Side-chain edits in a minibinder against a bacterial iron-sulfur cluster assembly accessory protein

The binder covered a mixed surface on this bacterial iron-sulfur cluster assembly accessory protein: a hydrophobic patch where a helix met several strands, a stretch of strand and loop with accessible backbone, and a scattering of charged side chains. The binder itself was an 86-residue miniprotein of helices and strands. Nothing was measured experimentally, so all structures and binding effects here are computational predictions.

Target sequence: MNITLTDDAATRLRTLLENEGEDACIRIRETKIGAACKARIVLVLSIDEREDEDVEEEAGALPFVINSDLVDQYGEAFSVSLDGMKVPVVVAEG

Starting binder sequence: GIEEAIEEFKSLVKELKENAKTEEEKEELAKKLAKYYRLFKELGVLSEVPVGFVQFNEYEEDGKTYFEIVIPQRGNEVLRVIVEEQ

Each variant was made from, and compared with, the best design up to that point, called the template. All edits were in the binder.

1. Changing glycine 52 to tyrosine and proline 72 to methionine gave a far poorer predicted binder, so the starting design remained the template. Loop residue Gly52 had grazed target Arg12, Leu16, Val87 and Pro88, while Pro72, in the second strand, had rested on target Val44. The variant could not be placed reliably on the target. Crowding by the tyrosine or loss of proline's rigidity could have been responsible.

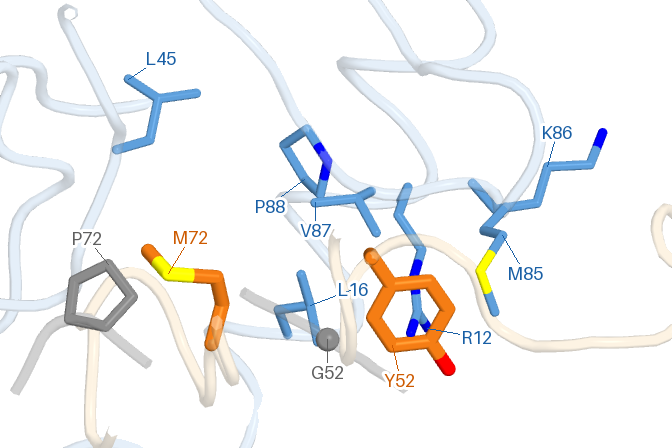
Glycine 52 to tyrosine and proline 72 to methionine, overlaid on the earlier pose near target Arg12, Leu16 and Met85 to Pro88, with old side chains gray, new ones orange and target residues blue. In every panel, a dashed line is a polar contact in that particular model; the text follows the consensus of the predictions, so the two can differ.

2. Glycine 75 to glutamate left predicted binding about level and was not kept. The backbone of this loop residue had hydrogen-bonded to target Arg29 and Asp48, and with glutamate only the Asp48 bond remained. That particular link to Arg29 therefore seemed dispensable.

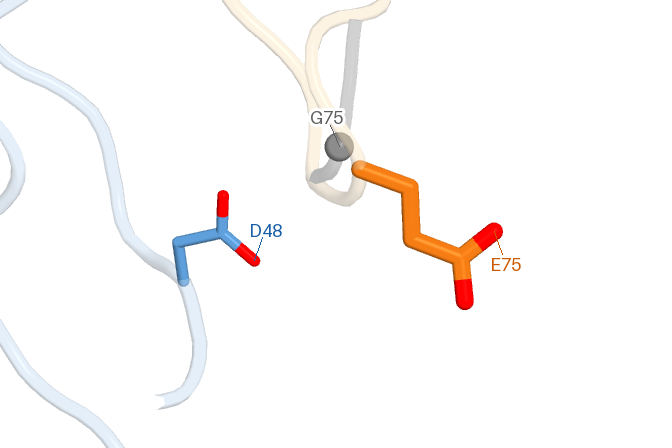
Glycine 75 to glutamate, shown with target Asp48.

3. With phenylalanine 53 to glycine, glycine 75 to alanine and arginine 80 to methionine, the variant came out far behind in the prediction and was dropped. No dependable pose emerged. Phe53 had reached from a loop into the hydrophobic patch of target Leu13, Leu16, Leu45, Ser46, Ile47 and Pro88. Arg80, in the third strand, had hydrogen-bonded to the backbone of target Lys32 and Gly34. Glycine cannot fill the patch and methionine cannot donate those bonds, so both were likelier culprits than the edit at position 75, which had tolerated glutamate.

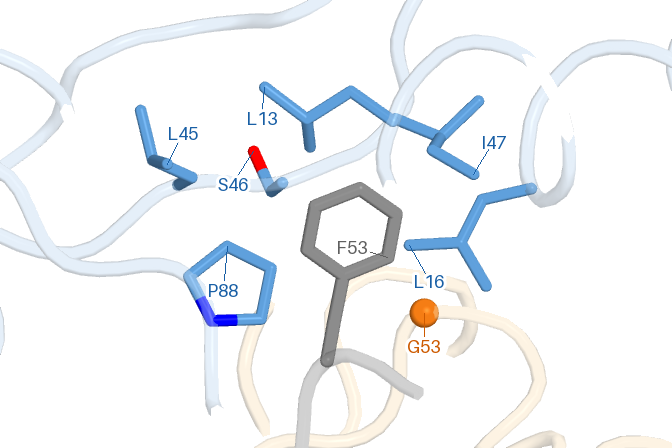
Phenylalanine 53 to glycine, with target Leu13, Leu16, Leu45, Ser46, Ile47 and Pro88.

4. Serine 47 to glutamate together with glutamate 77 to alanine made little predicted difference, and the template stayed. Binder loop residue 47 lost its main-chain hydrogen bond with target Gly84 and only brushed Gly84 and Lys86. Binder Ala77, in the third strand, still bonded to target Arg29, because that bond used the binder's backbone and needed no acidic side chain.

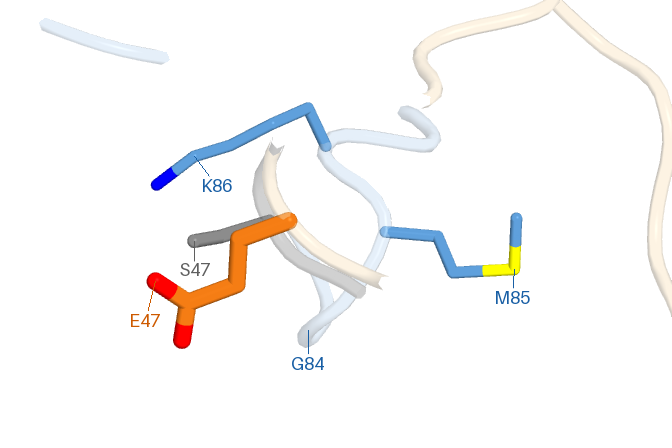
Serine 47 to glutamate beside target Gly84, Met85 and Lys86.

5. Tyrosine 59 to phenylalanine plus asparagine 76 to glycine was predicted to strengthen binding, and this variant became the template. In the first strand, Phe59 gave up the tyrosine's hydrogen bond to the backbone of target Ala35 and lay against target Gly34 and Lys38. Gly76, in the third strand, kept its backbone bond to target Arg29, whereas binder Gln73, Gly75 and Glu77 lost theirs. Binder Ser47 gained packing against target Lys86, and binder Val78 against target Thr31. Closer packing may have outweighed the lost hydrogen bonds, but neither edit was tried alone.

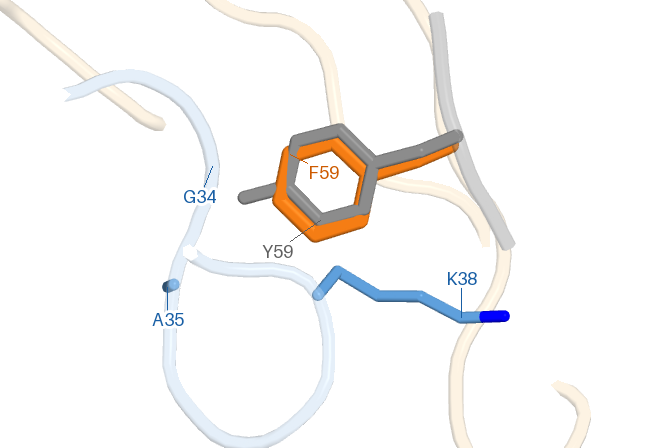
Tyrosine 59 to phenylalanine, with target Gly34, Ala35 and Lys38.

6. A far poorer predicted binder resulted from proline 72 to tyrosine, arginine 74 to lysine and asparagine in place of arginine 80, and it was discarded. Its position on the target was uncertain. Pro72 had fitted against target Val44 and Ser46, loop residue Arg74 had formed salt bridges with target Glu20 and Glu49, and Arg80 had held the backbone of target Lys32 and Gly34. Lysine retains the charge but lacks arginine's broad hydrogen-bonding group, asparagine has less reach, and tyrosine is much bulkier than proline. Any of these could have contributed.

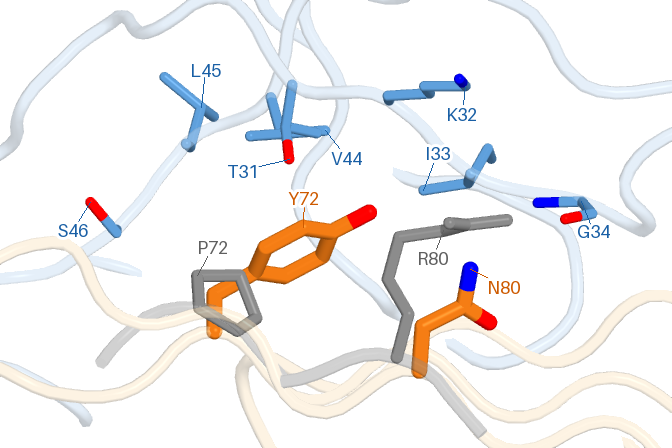
Arginine 80 to asparagine and proline 72 to tyrosine, with target Thr31 to Gly34 and Val44 to Ser46.

7. Proline 50 to isoleucine, glycine 52 to tyrosine and glutamine 73 to threonine together were predicted to weaken binding greatly, and were not kept. All had been light contacts: loop residue Pro50 near target Arg12, Met85 and Lys86, Gly52 at the rim of the hydrophobic patch, and strand residue Gln73 near target Arg29 and Ser46. No reliable complex was obtained. Tyr52 was shared with variant 1, which suggested that this spot had little room.

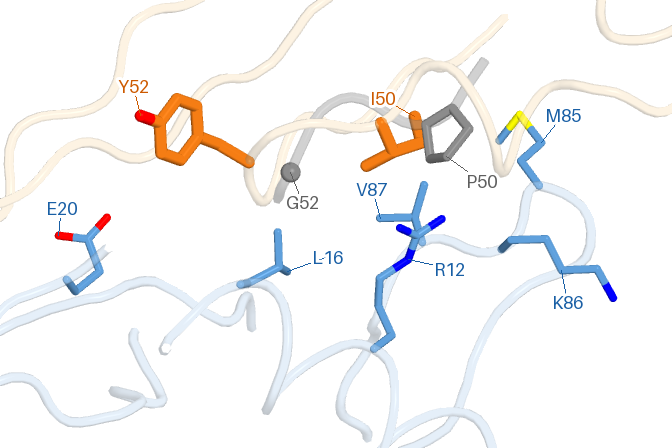
Proline 50 to isoleucine and glycine 52 to tyrosine, near target Arg12, Leu16, Glu20 and Met85 to Val87.

8. Glutamate 61 to aspartate came out about even in the prediction, leaving the template unchanged. This first-strand residue had skimmed the target loop from Ala35 to Lys38. The shorter acid still skimmed Ala36 to Lys38, so there was apparently little to gain or lose.

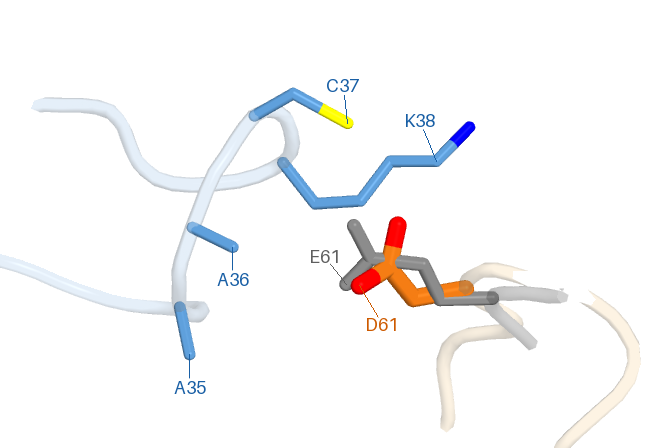
Glutamate 61 to aspartate alongside target Ala35 to Lys38.

9. Combining glutamate 61 to aspartate with threonine 65 to lysine and glutamine 73 to lysine gave a better predicted binder, which became the template. Asp61 behaved as in variant 8, and second-strand position 65 had no lasting target contact before or after. Position 73 moved from grazing target Arg29 and Ser46 to grazing Ser46 and Ile47. Since Asp61 alone had been neutral, one or both lysines probably mattered, though the contacts did not show how.

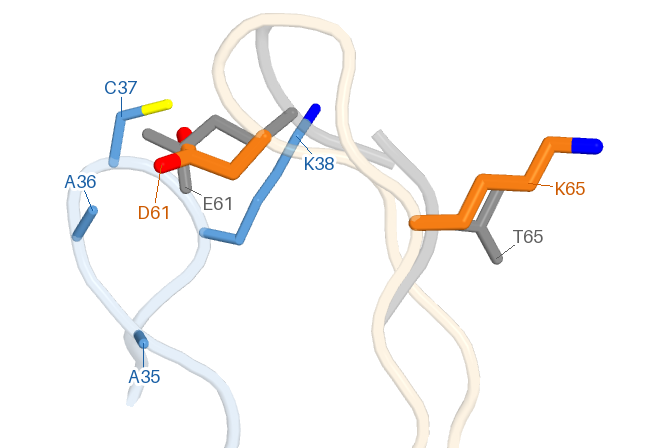
Glutamate 61 to aspartate and threonine 65 to lysine, with target Ala35 to Lys38.

10. Predicted binding hardly moved with asparagine 57 to histidine, and the edit was left out. In the first strand, the histidine ring packed against target Ile33, which asparagine had only brushed. This extra contact brought no evident benefit.

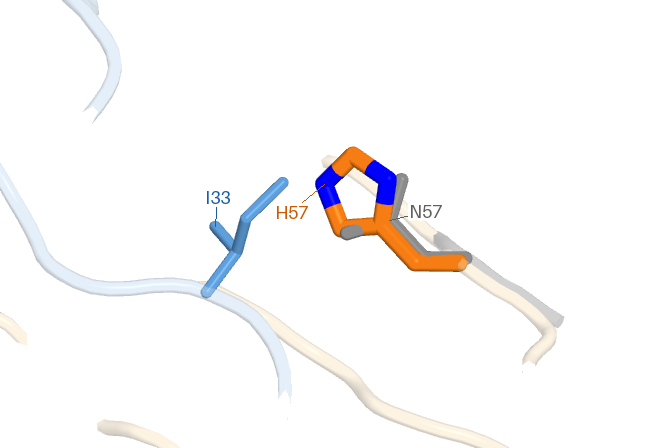
Asparagine 57 to histidine next to target Ile33.

11. The variant with leucine 46 to methionine, phenylalanine 53 to leucine and phenylalanine 59 to tryptophan came out behind in the prediction and was set aside. Binder loop residue Met46 still lay on target Met85, and Trp59 retained the contacts with target Gly34, Ala35 and Lys38. Leu53 stayed in the hydrophobic patch but no longer reached target Leu13, and binder Pro50 lost its packing on target Lys86. Incomplete filling of the patch was a plausible cause, though it was not isolated.

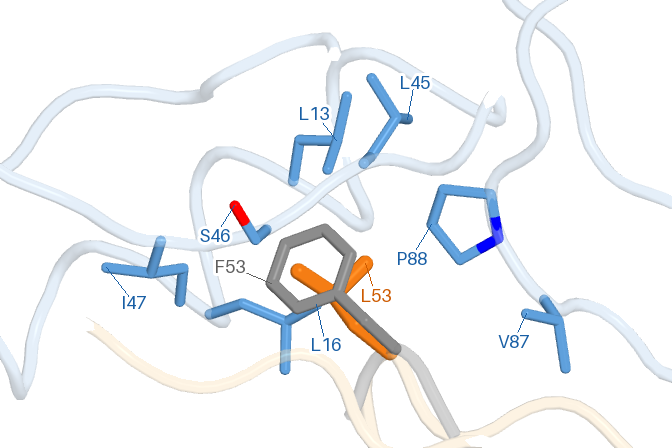
Phenylalanine 53 to leucine, with target Leu13, Leu16, Leu45 to Ile47, Val87 and Pro88.

12. Proline 50 to glycine came out ahead in the prediction and was carried forward as the template. The proline had packed against target Lys86, whereas glycine only lightly touched target Arg12, Met85 and Val87. The contacts alone did not explain the gain. Glycine's wider range of backbone angles may have eased the fit of the loop carrying binder Phe53.

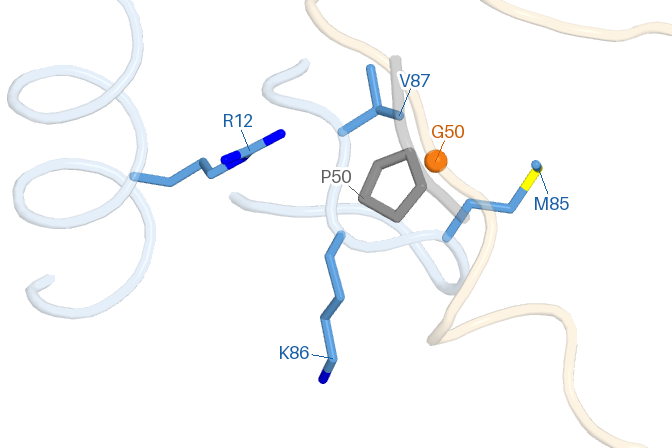
Proline 50 to glycine near target Arg12, Met85, Lys86 and Val87.

13. Glycine 52 to leucine with glutamate 60 to aspartate was predicted to weaken binding sharply and was rejected. Leu52 packed on target Arg12, while first-strand Asp60 lost the backbone hydrogen bond that Glu60 had made to target Lys38. Binder Val49 gained contact with target Met85, but binder Phe53, Phe59 and Val78 lost their packing on target Ser46, Lys38 and Thr31, respectively. Such scattered losses suggested that the binder had shifted, perhaps to make room for the leucine.

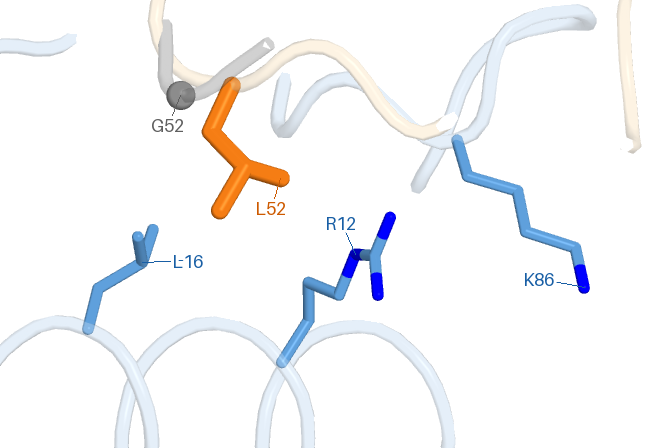
Glycine 52 to leucine, with target Arg12, Leu16 and Lys86.

14. Valine 49 to alanine, phenylalanine 59 to tyrosine and glutamate 60 to arginine left the prediction roughly unchanged, and none was kept. Binder loop residue 49 remained in light contact with target Met85. Tyr59 regained the hydrogen bond to the backbone of target Ala35 but packed only on Gly34, and Arg60 merely brushed target Lys38. Binder Phe9 picked up contact with target Met85, and binder Asp61 with Lys38. Losing the bond from position 60 was tolerable here, which pointed further toward Leu52 as the trouble in variant 13.

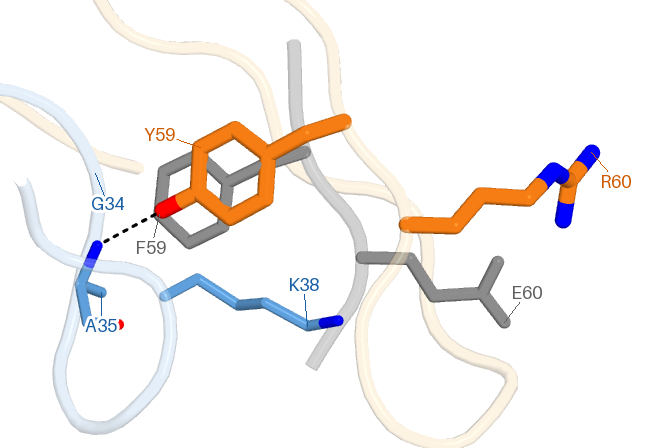
Phenylalanine 59 to tyrosine and glutamate 60 to arginine, with target Gly34, Ala35 and Lys38.

15. Arginine 74 to glutamine, valine 78 to glutamate and arginine 80 to asparagine produced a poorer predicted binder, so the template stood. Gln74 lost the salt bridges to target Glu20 and Glu49 and rested on target Asp48. Glu78, in the third strand, traded packing on target Arg29 and Thr31 for a salt bridge and a hydrogen bond to them. Asn80 removed a positive charge from beside target Lys32 and kept the bond to its backbone, but no longer reached Gly34. The new polar contacts apparently failed to make up for what the arginines and valine had supplied.

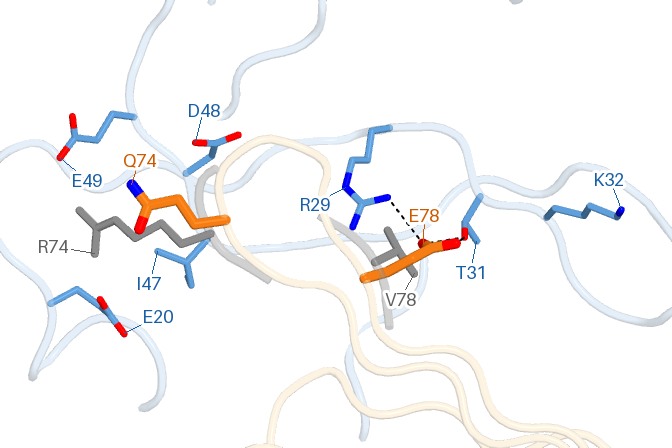
Arginine 74 to glutamine and valine 78 to glutamate, with target Glu20, Arg29, Thr31, Lys32 and Ile47 to Glu49.

16. Serine 47 to threonine was essentially neutral in the prediction and was not adopted. Both residues packed against target Lys86, so the added methyl group seemed to fit without contributing much.

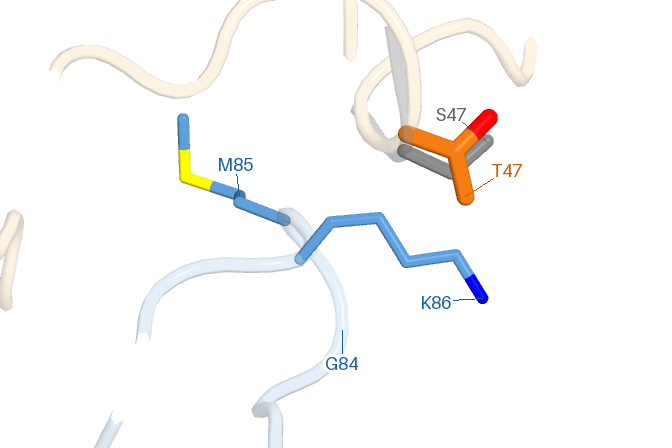
Serine 47 to threonine beside target Gly84, Met85 and Lys86.

17. Changing glycine 52 to isoleucine, phenylalanine 53 to arginine and phenylalanine 56 to isoleucine put the variant far behind in the prediction, and it was dropped. It had no trustworthy bound pose. The edits added bulk at position 52, replaced the ring in the target's hydrophobic patch with a charged group, and removed the first-strand ring that had lain on target Met85. Each was a plausible liability.

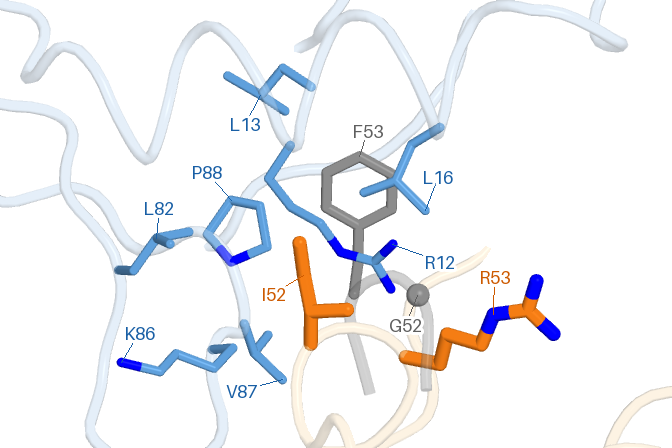
Phenylalanine 53 to arginine and glycine 52 to isoleucine, overlaid on the earlier pose near target Arg12, Leu13, Leu16 and Lys86 to Pro88.

18. Phenylalanine 56 to leucine, on its own, gave a far poorer predicted binder and was not kept. Leu56 still packed on target Met85 and binder Val49 joined it there, while binder Ser47 lost contact with target Lys86. These modest changes did not account for so large a drop. Aromatic rings pair well with methionine sulfur, and this ring may also have supported the binder's neighboring loop.

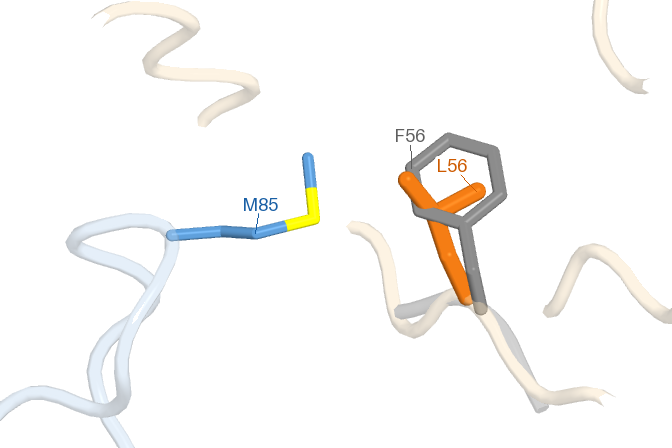
Phenylalanine 56 to leucine against target Met85.

19. Valine 54 to serine had no appreciable effect on predicted binding, and the template was retained. Either side chain at this loop position only grazed target Val87, consistent with a minor role at the interface.

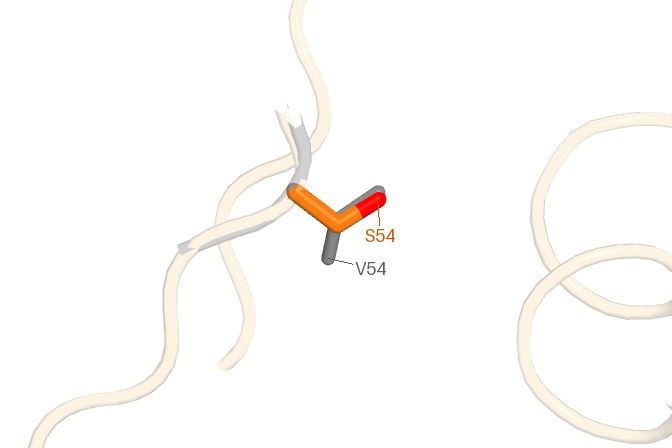
Valine 54 to serine, with no target residue close enough to be drawn.

The best design overall was variant 12, which came out far ahead of the start in the prediction and had a confidently modelled interface. It carried proline 50 to glycine, tyrosine 59 to phenylalanine, glutamate 61 to aspartate, threonine 65 to lysine, glutamine 73 to lysine and asparagine 76 to glycine.

Final binder sequence: GIEEAIEEFKSLVKELKENAKTEEEKEELAKKLAKYYRLFKELGVLSEVGVGFVQFNEFEDDGKKYFEIVIPKRGGEVLRVIVEEQ

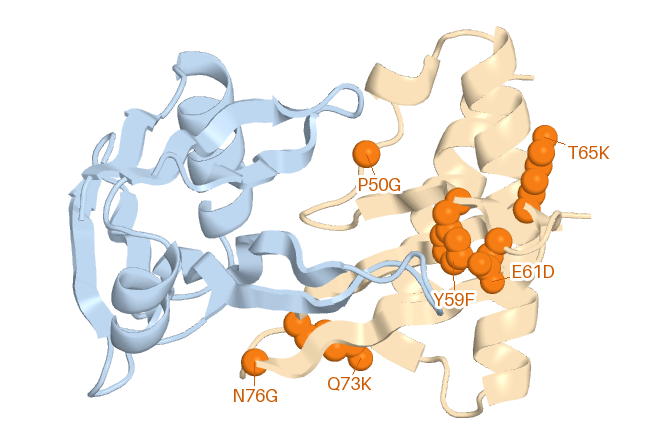
The final complex, with the target pale blue, the binder pale orange and the side chains that differ from the start as orange spheres.

For this target, the predictions favored aromatic rings at two hydrophobic sites: binder Phe53 in the patch around target Leu13, Leu16, Leu45, Ile47 and Pro88, and binder Phe56 on target Met85, alongside binder Tyr37 and Leu46. The evidence was clearest for Phe56, where even leucine fell far short. They also favored glycine at binder positions 50 and 52. Every variant with a bulky residue at 52 fell far behind, although each carried other edits too.

Across the rest of the surface, the predictions favored binder Arg74 facing target Glu20 and Glu49, binder Arg80 reaching the backbone of target Lys32 and Gly34, and compact nonpolar residues at 72 and 78, against target Val44 and Thr31 respectively. These preferences rested on combined edits. Binder position 59 accommodated phenylalanine or tyrosine over target Gly34, and positions 47, 54, 57, 61 and 75 tolerated the substitutions tried alone. The changes to avoid were shrinking or charging the Phe53 and Phe56 side chains, crowding position 52, and giving up the interface arginines or Pro72.